Minibinder designs against bacterial dephospho-CoA kinase (CoaE)

The binder covered a helical patch on CoaE, the enzyme that completes coenzyme A synthesis. Leucine, isoleucine, valine and phenylalanine side chains lay there among charged residues. The structures were models, and every gain, loss or lack of change was a computational estimate, never a measurement.

Target sequence: MFTYQKKPQSFLNVNHRRSRTQPLARSWANSGIKTMKKIIIGFVGEMASGKGTACDYLIEKHKAGYHRFSTIMRDVLDRIHVEQSRVNMQILSRDLRQLFGEDLFAKVITEDVKADNNEIVCVDGIRRVADIEYLKTLPNFHLVHIYADEKTRFKRITERSENSDDKNKTFEQFLKDQQGETELTIPQVVAEATIKVENNGSKDELTKRIEELLNKLRA

Starting binder, 66 residues: MTKREIYRKALEKLDKVPPEFMLAVAAFIFILSRDPADDEAIRERLAMGPAGRESLRRYLERKLRE

Modelled complex:
Amino acid sequence: MFTYQKKPQSFLNVNHRRSRTQPLARSWANSGIKTMKKIIIGFVGEMASGKGTACDYLIEKHKAGYHRFSTIMRDVLDRIHVEQSRVNMQILSRDLRQLFGEDLFAKVITEDVKADNNEIVCVDGIRRVADIEYLKTLPNFHLVHIYADEKTRFKRITERSENSDDKNKTFEQFLKDQQGETELTIPQVVAEATIKVENNGSKDELTKRIEELLNKLRA
Amino acid sequence: MTKREIYRKALEKLDKVPPEFMLAVAAFIFILSRDPADDEAIRERLAMGPAGRESLRRYLERKLRE
Repeated sequence: MFTYQKKPQSFLNVNHRRSRTQPLARSWANSGIKTMKKIIIGFVGEMASGKGTACDYLIEKHKAGYHRFSTIMRDVLDRIHVEQSRVNMQILSRDLRQLFGEDLFAKVITEDVKADNNEIVCVDGIRRVADIEYLKTLPNFHLVHIYADEKTRFKRITERSENSDDKNKTFEQFLKDQQGETELTIPQVVAEATIKVENNGSKDELTKRIEELLNKLRA
Repeated sequence: MTKREIYRKALEKLDKVPPEFMLAVAAFIFILSRDPADDEAIRERLAMGPAGRESLRRYLERKLRE
């Protein structure tokens, strides 16, 4: 399909970070941790539920490894000089699944997670049940639903400046955006989650709940 | 997947799909091969436009013979 949006400008300064091929464990890997169990947390949640905040916290505080489905598509689009628009990523994702199977990205992410030697590994961008098909066979994988109500999520979108479209969004447009194809499968994935973390409050409240969760998972 | 399995599967689809799906076949190789030489070869053939499809097919056939 030749329906991808054209690149509107130069990508000269875009160096998309890939999952590194780490040829061996980091030089500090033998610092006395012999029986650490890897904790794998897949986050699922509605638009602006706080998944990114939870991941950022785990990366910053706990040095978590981080893997995101959309990074795969962004890397490809960057290499071929095609705009990294939401539309182009959706088309590429759909075409790949149509041609090579609905479980393609699940296989890729699962191999990346298996190769990640961090104590805590986060998986972001889960939107389909197929996305977790292989992850859930890994020891110590946990699917976590980060939840916030619609009014809270709408307020967060309009207050953030990371996306210029978000600043001018009305509540009606926000509701329509949730009806997009990639958002319609979220409830099916949420039904598979056995852990729910509420995020209607402050960032500090969220991080406290994340720490409580980690304490339980380390037991 | 081994590189040989990747090349074989990509070649099968390349022979069966309309030309407009060449990007998705290339993306499959990018994602799974993780080999800079494949990345460069594919990018060059994508830049050729329609003629790149046949060039990519020959590249994959050569890789399978190695």

Each design was compared with the parent, the best design up to that point. Mutations always refer to the binder.

E20S with F28A was predicted to diminish binding sharply, and the complex could not be modelled reliably. In the parent, loop residue E20 touched target M1, while F28 in helix 2 lay against target F100 and L104. Removing that ring probably left a hydrophobic gap, though the two mutations were not separated.

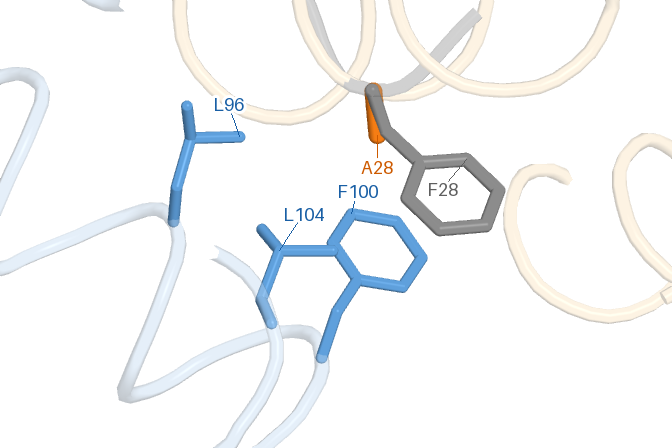
F28A beside target L96, F100 and L104, with the old side chain gray, the new one orange and target residues blue. In every panel, a dashed line is a polar contact in that particular model; the text goes by what most predictions agree on, which may be fewer bonds.

L23I, in helix 2, was predicted to boost binding. The leucine had touched target Y4 and I80, whereas the isoleucine kept only I80. Its branching may have suited that spot, but the contacts did not explain the gain. This design became the parent.

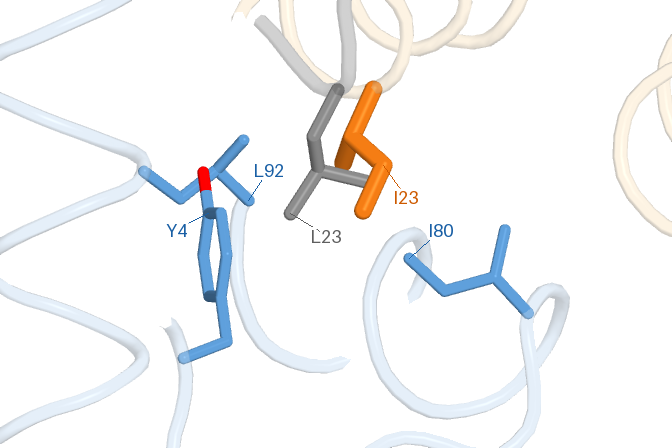
L23I with target Y4, I80 and L92.

Together, K13Y and R34W were predicted to diminish binding greatly, leaving no dependable pose. K13 in helix 1 had hydrogen-bonded to the backbone of target L99 and rested on F100. Loop residue R34 had bonded to the backbone of target V108 and formed a salt bridge with D112. Both flexible, positive side chains became bulky rings, and either change could have been responsible.

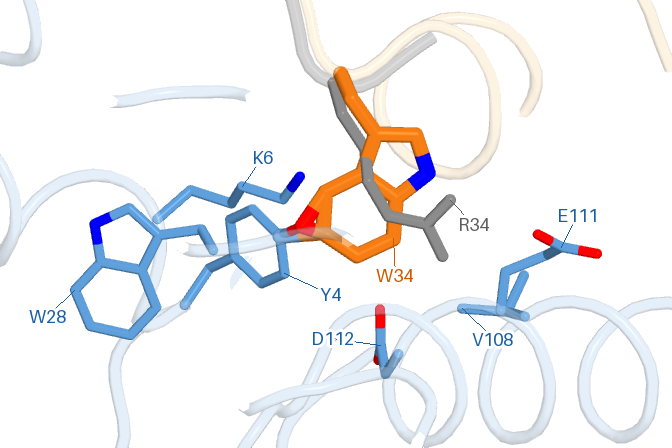
R34W with target Y4, K6, W28, V108, E111 and D112.

Pairing K9V with V25A was also predicted to diminish binding steeply, with the binder's placement uncertain. K9 in helix 1 had leaned on target F100, and V25 in helix 2 had only grazed target L99 and F100. Shortening both may have uncovered this hydrophobic area or loosened the binder's own packing.

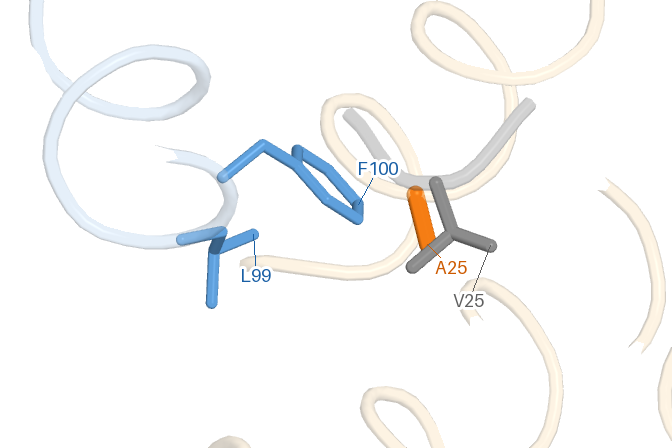
V25A with target L99 and F100.

L32M left predicted binding about the same, so the parent stayed. This helix 2 leucine had sat against target V108, while methionine only brushed L104 and V108. Elsewhere, binder R43 gained a hydrogen bond to the backbone of target R79, binder R34 approached the like-charged target R20, and binder I23 lost target I80. These changes may have offset one another.

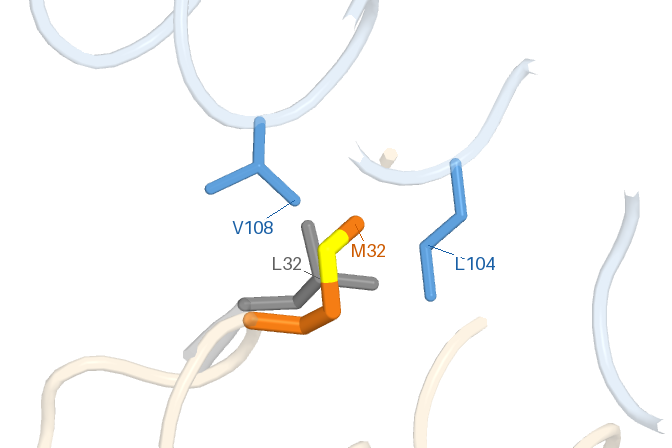
L32M with target L104 and V108.

For A27I, the prediction was greatly diminished binding, and no convincing complex emerged. The helix 2 alanine had nestled against target V76 and L96. A larger, branched side chain probably did not fit where the helices came so close.

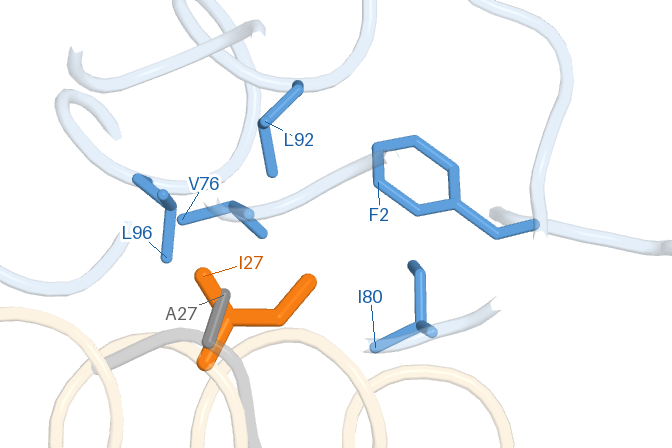
A27I with target F2, V76, I80, L92 and L96.

P36V and D39N, both in helix 3, were predicted to diminish binding. Position 36 had no lasting target contact before or after. D39 had formed a salt bridge with target R79, which the neutral asparagine hardly reached. Binder F30 also lost R79, although binder R43 gained a bond to its backbone. The missing charge pair was a plausible cause, but replacing proline could also have mattered.

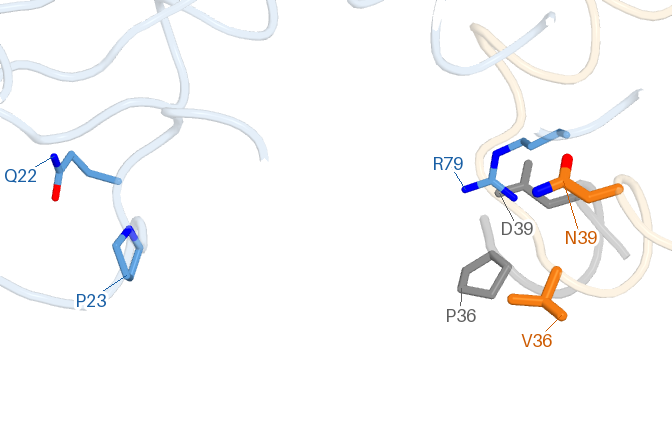
D39N and P36V with target Q22, P23 and R79.

Combining F21I with D39K was predicted to diminish binding too. The loop phenylalanine had covered target D95 and L99, which isoleucine only skimmed, and lysine replaced the salt bridge to target R79 with a glancing, like-charged contact. Binder K13, A24 and F30 gained target L99, L96 and D75 respectively, while F30 lost I80. Both designs lacking D39 fared worse, suggesting that its charge helped, though neither isolated it.

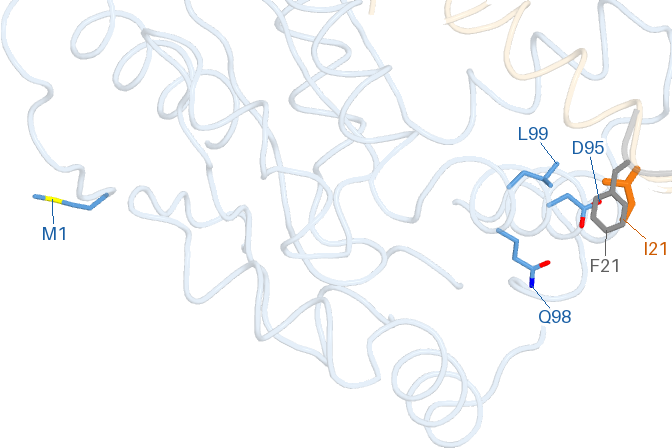
F21I with target M1, D95, Q98 and L99.

E20I with I31Y gave a prediction of severely diminished binding, without a trustworthy pose. E20 had no persistent target contact in this parent, but I31 in helix 2 sat against target I72 and V108. A large ring with a polar tip may have been a poor match for that aliphatic site.

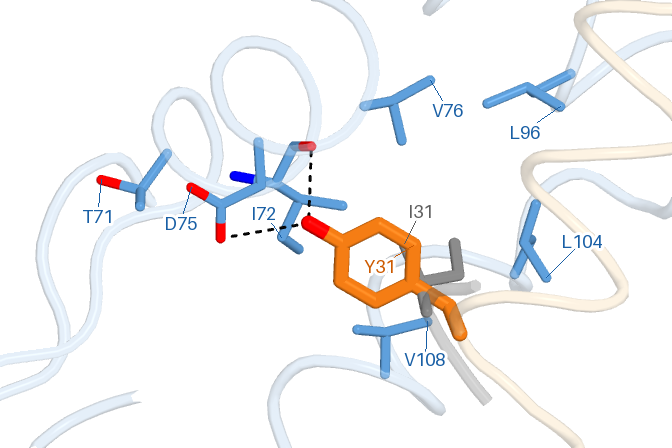
I31Y with target T71, I72, D75, V76, L96, L104 and V108.

On its own, K13H was predicted to diminish binding sharply, and the binding mode became unclear. Histidine probably lacked the reach and flexibility that let lysine lie across target F100 while donating a hydrogen bond to the L99 backbone.

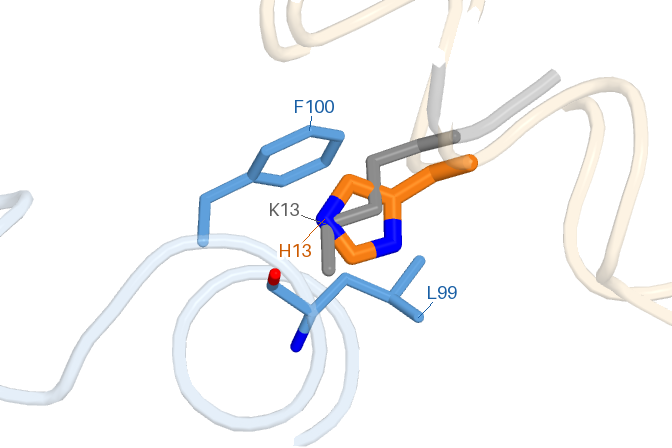
K13H with target L99 and F100.

F28I was predicted to diminish binding heavily, again with no reliable placement. Isoleucine was still hydrophobic, so the result suggested that target F100 and L104 called for the broad, flat face of an aromatic ring.

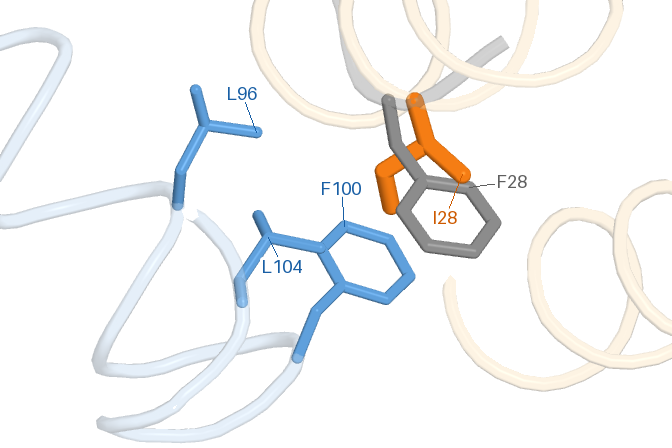
F28I laid onto the earlier design's pose, with target L96, F100 and L104.

With I31K and L32F, predicted binding was much diminished and the models gave no credible complex. The parent's I31 had met target I72 and V108, and its L32 had also met V108. Lysine may have brought a charge into a greasy site, or phenylalanine may have crowded it.

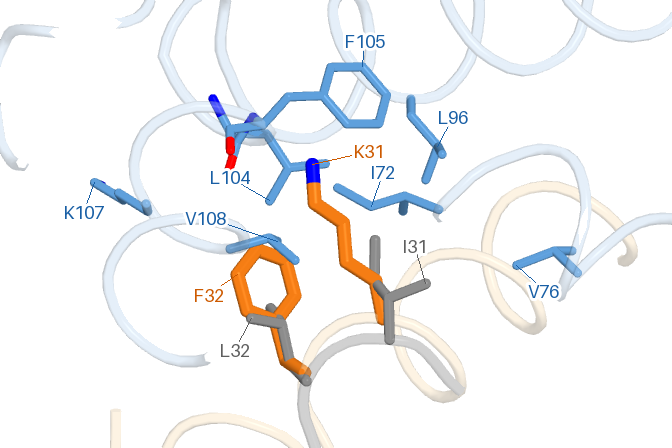
I31K and L32F laid onto the earlier design's pose, with target I72, V76, L96, L104, F105, K107 and V108.

A24L with F28Y, both in helix 2, was predicted to boost binding. A24 had touched only target D95, whereas leucine also reached L96 and L99, and Y28 kept the ring contacts with target F100 and L104. The pose shifted: binder M1 gained a backbone hydrogen bond to target E111, binder K13 settled against target L99, binder F30 traded target I80 for D75, and binder F21 left target D95 and L99. Fuller hydrophobic packing was a likely explanation, though neither mutation was tested alone. Both passed into the new parent.

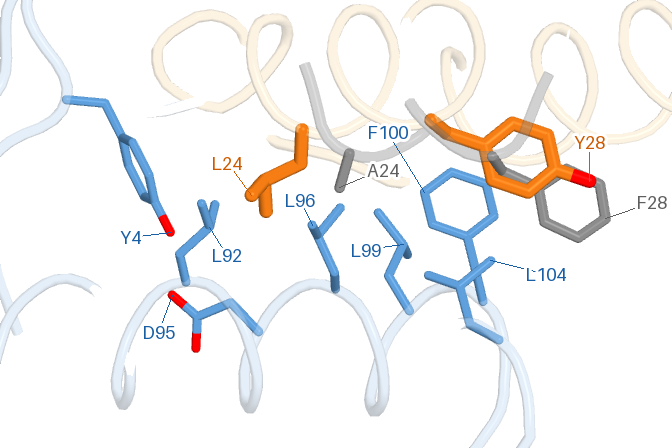
A24L and F28Y with target Y4, L92, D95, L96, L99, F100 and L104.

K13E was predicted to diminish binding. Glutamate still lay against target L99 and F100, but its carboxylate could not donate the hydrogen bond to the L99 backbone. As with histidine and tyrosine, the result was consistent with a preference for a long, flexible donor.

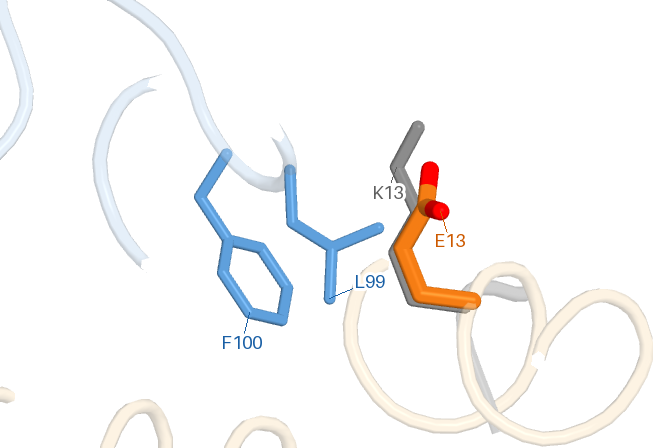
K13E with target L99 and F100.

F21R together with A37E was predicted to boost binding. Since the pose shift, F21 had rested on target M1, and arginine instead formed a salt bridge with target D95. Position 37 in helix 3 made no stable target contact as either residue. The new charge pair was the more visible explanation, although a contribution from E37 could not be excluded. This design became the parent.

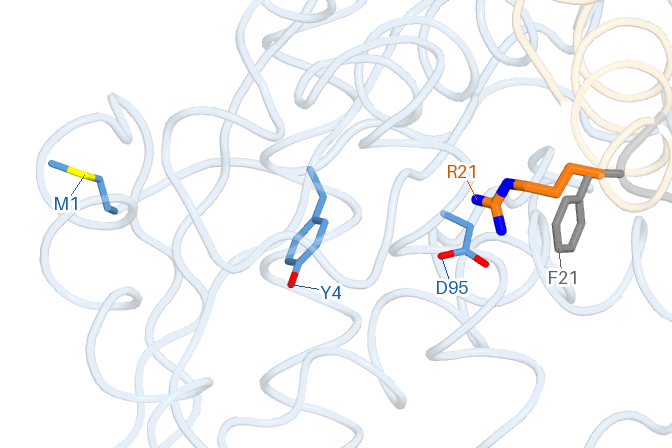
F21R with target M1, Y4 and D95.

S55A, in helix 4, made no appreciable difference to predicted binding and was not kept. Neither side chain held a contact with the target, although the pose shifted and binder F30 lost target D75 and V76.

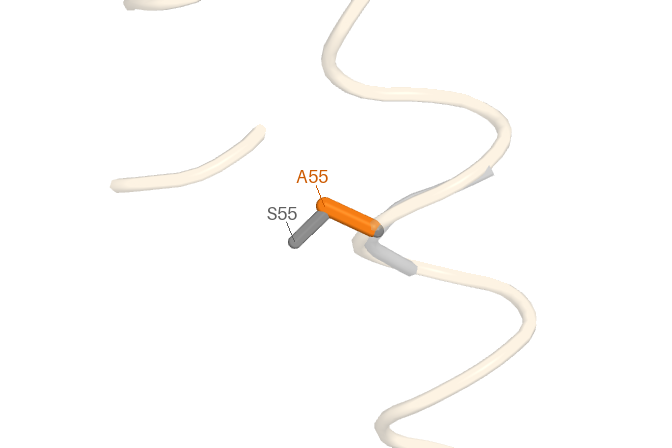
S55A, with the old binder laid onto the new pose and no target residue close enough to be drawn.

The best design overall carried F21R, L23I, A24L, F28Y and A37E. It was predicted to bind far better than the starting binder, with a confidently modelled interface.

Final binder: MTKREIYRKALEKLDKVPPERMILVAAYIFILSRDPEDDEAIRERLAMGPAGRESLRRYLERKLRE

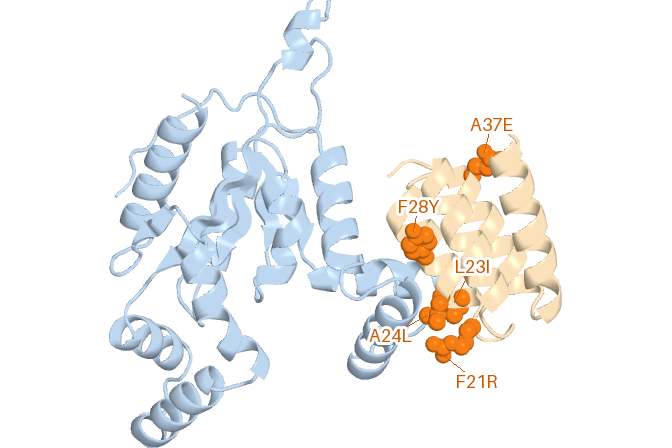
The whole final complex, with the target pale blue, the binder pale orange and side chains that differ from the start as orange spheres.

The predictions favored a closely fitted hydrophobic face on binder helix 2. That meant isoleucine at 23 against target I80, a small alanine at 27 against V76 and L96, and an aromatic ring at 28 against F100 and L104. The best design also placed binder L24 against target D95, L96 and L99, binder F30 against target D75, V76 and R79, and binder I31 against target I72 and V108. Position 32, beside target V108, accepted leucine or methionine.

Around that face, the predictions favored lysine at binder position 13 to bond with the target L99 backbone, with binder K9 nearby on target F100. The best design matched opposite charges as well: binder R21 with target D95, binder R34 with target D112, and binder D39 with target R79. The clearest things to avoid were added bulk at binder position 27, loss of the ring at 28 and replacement of K13. Paired mutations also argued, less directly, against tyrosine or lysine at 31 and against removing the negative charge at 39.